Student: The binder covers a largely helical, methionine-rich surface of a bacterial HPr domain-containing protein.

The target is: MKTLVTIQNQLGLHARPAMAFVDLANRFQSKISVSKGAQTVDGKSIMQMMMLAATKGTKLEIDAEGTDAEQATNQLAELVNRKFDEE

The starting minibinder is: SEKARRMGMAPEEMGKVFLIYFNDDSLLPKDFAKEMQDIMKKYLSKEDGKEKAAQLQAAYEKIMKENPNASHKDLIYLILDAVVALLIELQ

How do they meet?

Tutor: The structures, and whether an edit strengthens or weakens binding, come from computation, with no measurement to confirm them. On the binder's helix 4, D74 forms a salt bridge with target R16, and D81 hydrogen-bonds to the backbone of target A15. Binder Y77, L80, V84, L87 and I88 cover a mostly hydrophobic strip: target A15, R16, M19, I46, M47, M50 and M51. The binder's helix 2 leans against target M19, I46 and M47.

Student: What does the first step, L80V, do?

Tutor: It is predicted to destabilize the complex. Binder L80 touches target A15, I46 and M50, whereas valine loses I46, probably because it is too short to reach.

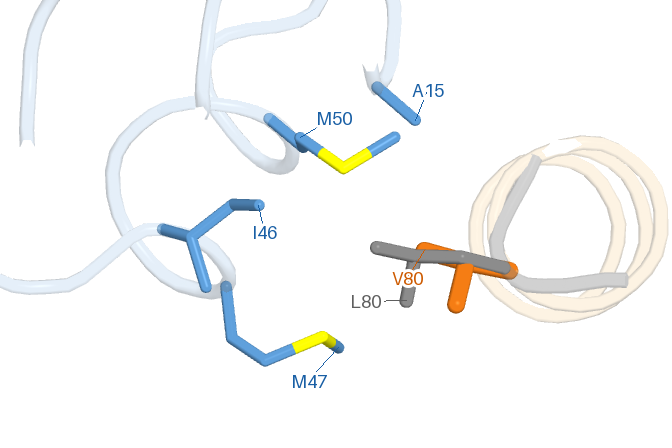
L80V beside target A15, I46, M47 and M50, with the old side chain gray, the new one orange and target residues blue. Each close-up shows one of several predicted models, with close polar atoms joined by dashes; the discussion ignores those that don't recur across predictions.

Student: And F32Q/I39N/I88F, again on the starting design?

Tutor: The prediction is a less stable complex. On helix 2, binder Q32 hydrogen-bonds to the backbone of target K44 and I46 but gives up phenylalanine's contact with M47. Binder N39 still touches that methionine, and F88 reaches it as well as target M51. Binder E35 and V84 lose M47, and P29 loses target M19. The new hydrogen bonds may not repay the lost hydrophobic packing, but no single edit can be blamed.

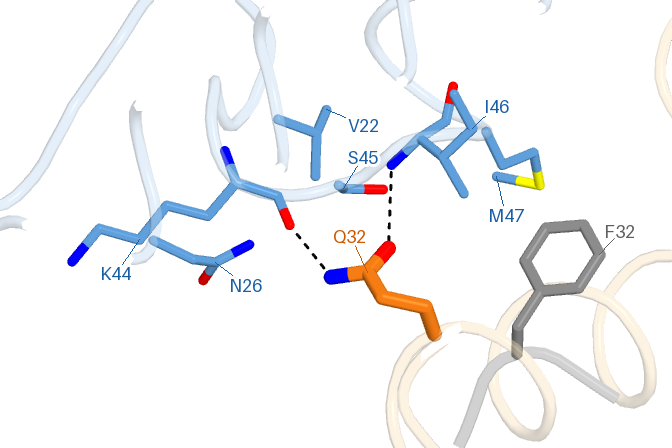
F32Q with target K44, S45, I46 and M47.

Student: What about F32L alone?

Tutor: Predicted stability stays about the same. Leucine meets target I46 and M47 just as phenylalanine does, suggesting that the ring is dispensable. The edit is not kept.

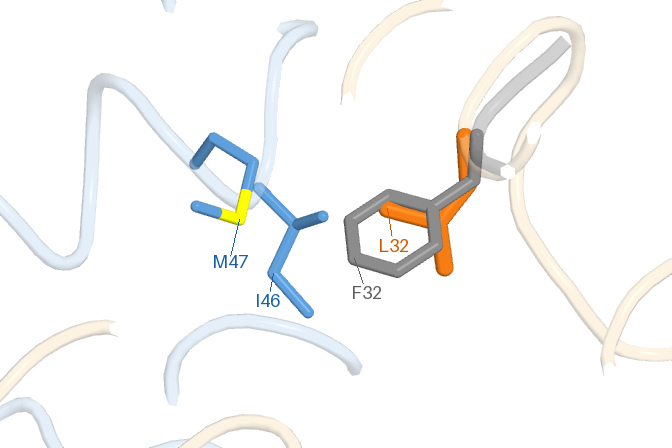
F32L with target I46 and M47.

Student: How does Q57E/L80H/L86I fare?

Tutor: It is predicted to destabilize the complex greatly, and no reliable bound arrangement emerges. Binder Q57, on helix 3, and L86, on helix 4, have no persistent target contact beforehand. A polar histidine at 80 plausibly suits target A15, I46 and M50 poorly, though this step does not isolate it.

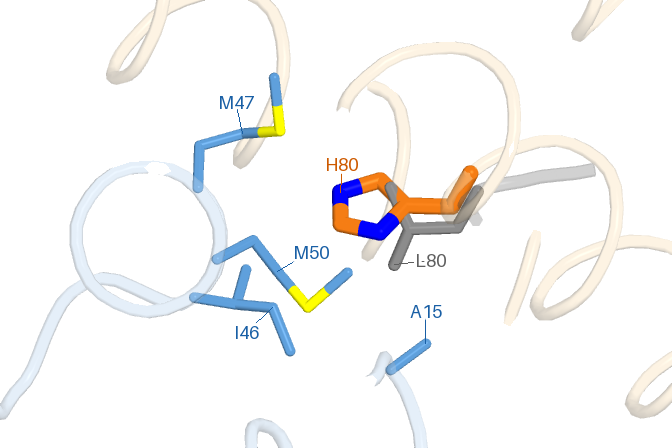
L80H with target A15, I46, M47 and M50.

Student: What happens with F32Y/K50E/I88Q?

Tutor: Together they are predicted to destabilize the complex. Binder Y32 keeps target I46 but trades M47 for V22, and binder P29 loses target M19. Binder Q88 still lies against target M51, now offering an amide to a greasy side chain. Either added polar group could be costly. Position 50, on binder helix 3, stays out of the interface.

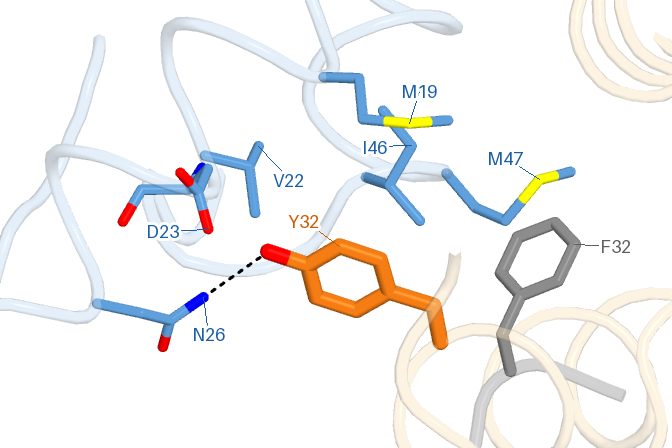
F32Y with target M19, V22, I46 and M47.

Student: And D81E?

Tutor: This edit is predicted to destabilize the complex. Glutamate keeps the hydrogen bond to the target's A15 backbone and adds contacts with H14 and M50, but binder L80 loses A15. Fitting the longer side chain may disturb the packing next door.

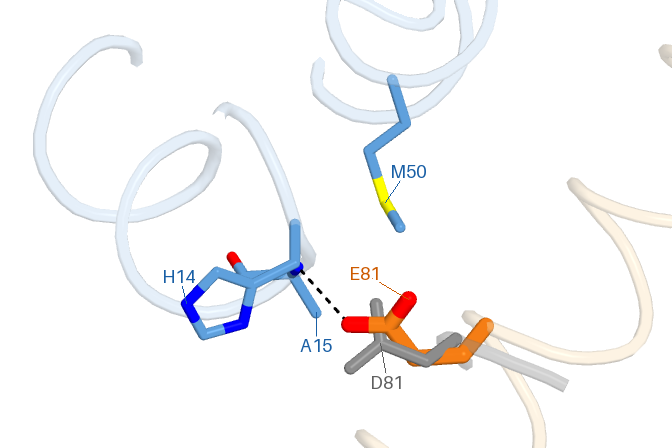
D81E with target H14, A15 and M50.

Student: What about D81H?

Tutor: A large destabilization is predicted, and the binder can no longer be placed with confidence. There are no new contacts to interpret. Taken with glutamate, this suggests that the site beside target A15 prefers a compact hydrogen-bond acceptor.

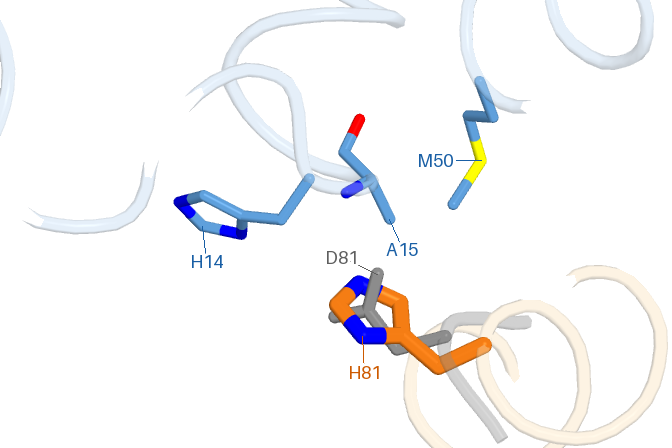
D81H with target H14, A15 and M50.

Student: What comes of M7L/Y21F/M36L?

Tutor: The complex is predicted to be about as stable as before. Binder L36, on helix 2, takes over methionine's contact with target M47, one hydrophobic side chain standing in for another. Binder positions 7 and 21, on helix 1, make no lasting target contact, and L28 loses target M19. The starting sequence remains the best design so far.

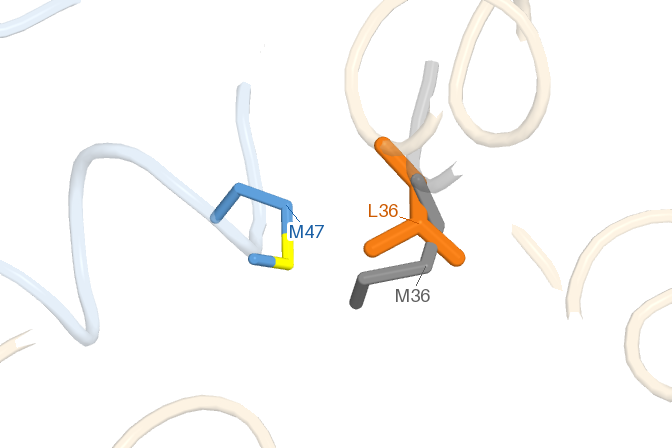
M36L with target M47.

Student: And F22L/E47K/Y77L?

Tutor: This step is predicted to stabilize the complex greatly, and it becomes the best design so far. Binder L77 keeps target A15 and R16 but releases M19, while binder L22 touches M19, which F22 does not. Binder K47, on helix 3, stays clear of the target. More of helix 1 joins in: binder P11 and M14 meet target M47, and F18 meets target I46. Meanwhile binder L28 and P29 lose M19, and F32 lets go of I46. Replacing the aromatic rings with leucines may let helix 1 settle onto the hydrophobic strip, but the credit belongs to the combination.

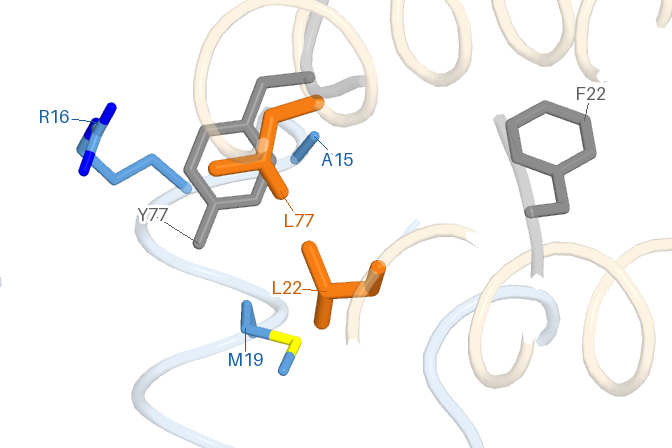
Y77L and F22L with target A15, R16 and M19.

Student: With those edits carried forward, what does F18L do?

Tutor: It is predicted to destabilize the complex severely. Binder F18 rests here on target M19 and I46, while leucine finds no steady partner. The binder shifts: P11, M14 and L22 lose their contacts, and F32 and E35 on helix 2 gain some. The large ring seems to anchor helix 1.

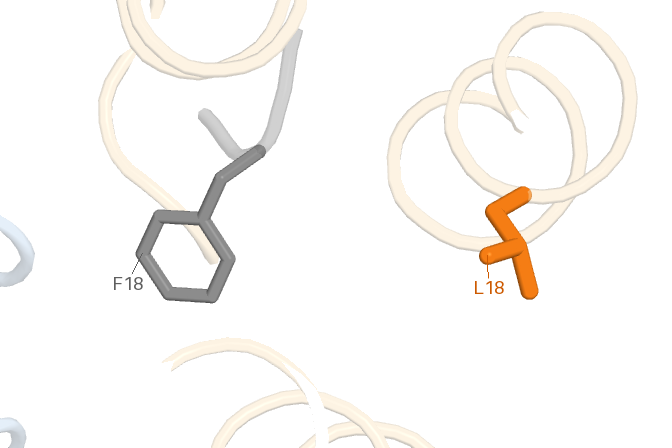
F18L, with the old binder laid onto the new pose and no target residue near enough to draw.

Student: What about G15I/V84Q/I88W?

Tutor: The computed result is a far less stable complex. Binder G15, on helix 1, only grazes target M47, and isoleucine makes no lasting contact. Binder Q84 hydrogen-bonds to the backbone of target L13 and M50 but loses M47, while W88 moves from target M51 to A53. The binder shifts, with P11, M14 and F18 losing contacts and helix 2 gaining them. Bulk at 15 or polarity at 84 could be responsible.

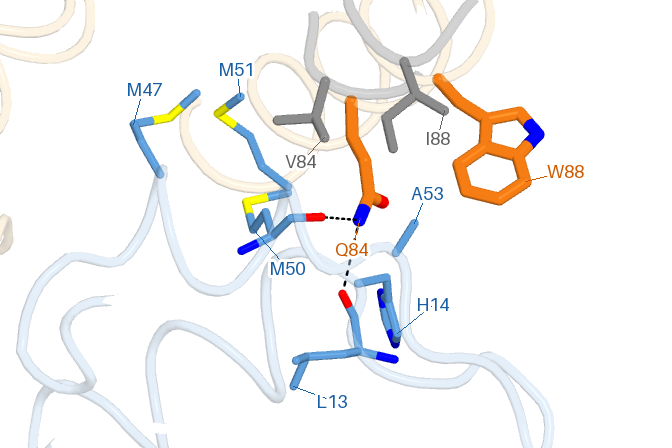
V84Q and I88W with target L13, M47, M50, M51 and A53.

Student: And P11V/D81L/V84I?

Tutor: These edits are predicted to destabilize the complex sharply. Binder V11 keeps target M47, and I84 adds target M51. Binder L81, however, cannot hydrogen-bond to target A15 and touches M50 instead. Nearby, binder L77 loses target R16, and L80 loses target A15 and I46. Losing the aspartate is a likely cause, given the earlier single edits at 81.

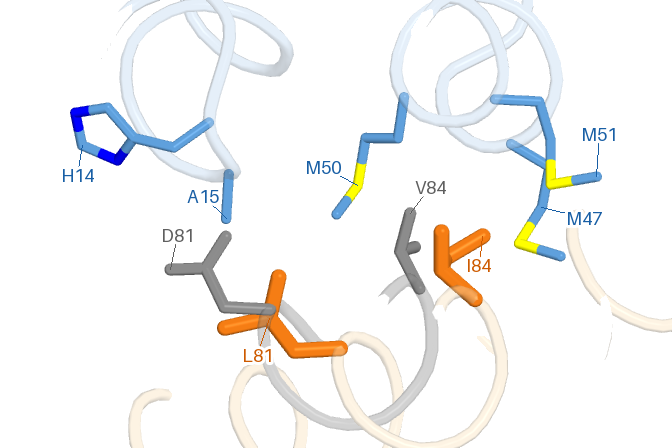
V84I and D81L with target A15, M47, M50 and M51.

Student: What does P11L do by itself?

Tutor: It is predicted to stabilize the complex and is carried into the best design so far. Proline touches only target M47, whereas leucine spans M47 and M51. Its longer side chain probably buries more of this methionine surface.

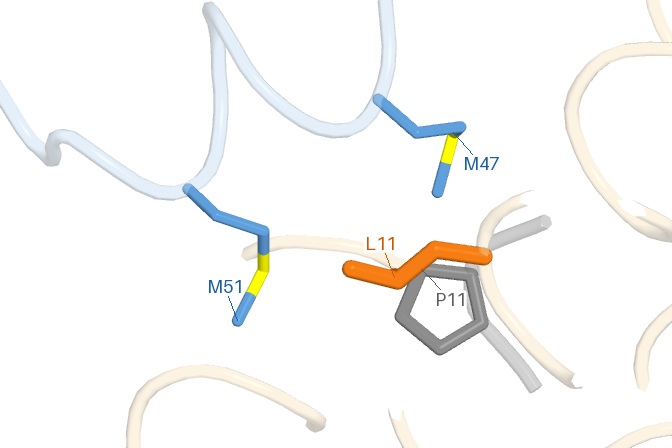
P11L with target M47 and M51.

Student: How about L77R on that design?

Tutor: Little change in stability is predicted, so leucine stays. In this design binder L77 touches target A15, R16 and M19. Arginine loses M19 and brings its positive charge near that of R16. Binder F18 and L19 pick up target M19, which may compensate, while D81 loses its packing against A15.

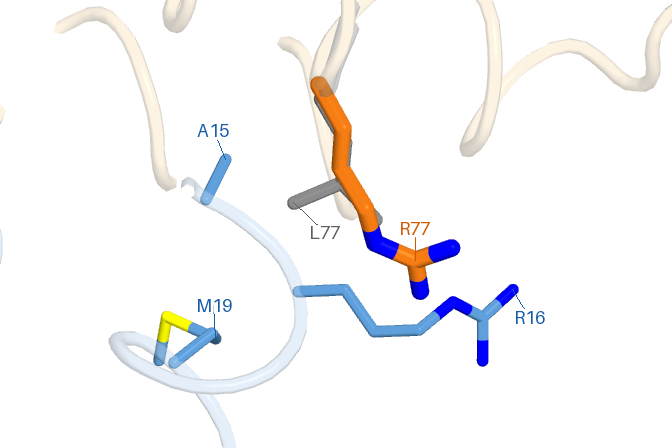
L77R with target A15, R16 and M19.

Student: And Q91I?

Tutor: It is predicted neither to stabilize nor to destabilize the complex appreciably, and is not kept. At the binder's tail, Q91 lies against target M51, which isoleucine merely brushes. That contact seems to matter little.

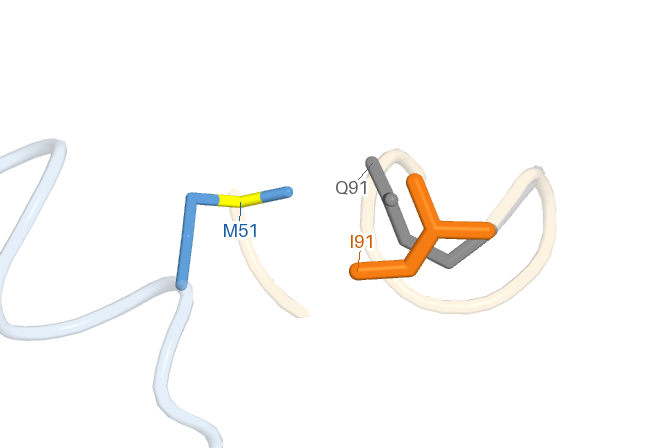
Q91I with target M51.

Student: What about I88W alone?

Tutor: Predicted stability is essentially unchanged, and isoleucine stays. Both side chains meet target M51 and A53, so there appears to be room for a ring but no reward. This hints that tryptophan is not the main problem in G15I/V84Q/I88W, although the designs also differ at binder position 11.

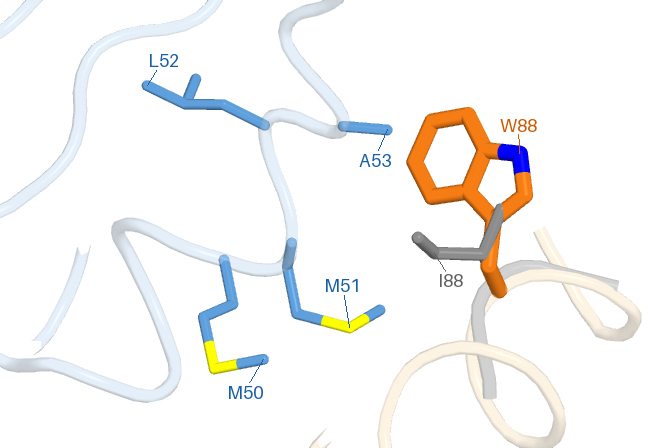
I88W with target M50, M51, L52 and A53.

Student: Which design is best overall?

Tutor: The one carrying P11L/F22L/E47K/Y77L. It is predicted to form a far more stable complex than the starting design, with a confidently modelled interface.

Its sequence is: SEKARRMGMALEEMGKVFLIYLNDDSLLPKDFAKEMQDIMKKYLSKKDGKEKAAQLQAAYEKIMKENPNASHKDLILLILDAVVALLIELQ

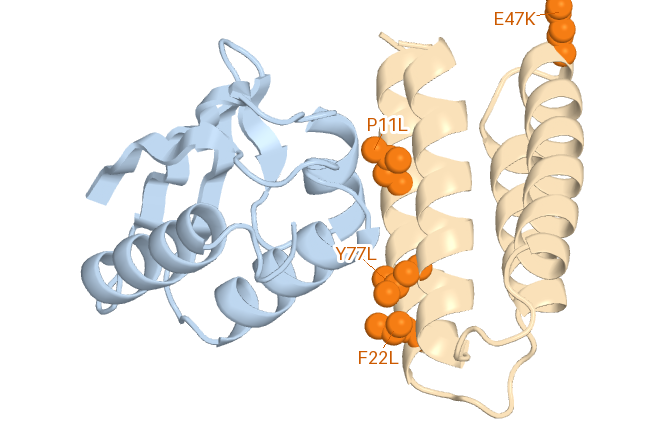
The final complex, with the target pale blue, the binder pale orange and the side chains of P11L/F22L/E47K/Y77L as orange spheres.

Student: So what does this target want from a binder?

Tutor: The predictions favor hydrophobic cover from helices 1 and 4. On helix 1, that means leucine at 11 across target M47 and M51, methionine at 14 on M47, a phenylalanine ring at 18 on I46, and leucine at 22 on M19. On helix 4, they favor leucine at 80, long enough to reach target I46, with nonpolar V84, L87 and I88 over the target's methionines. Leucine at 77 belongs to the best combination, though that position also tolerates arginine. The polar links are binder D74 to target R16, which no edit tests, and a short aspartate at 81 to the target's A15 backbone.

They disfavor shrinking binder F18 or L80 and replacing D81. Combinations that put polar side chains against the hydrophobic strip also fare worse, even when they add backbone hydrogen bonds.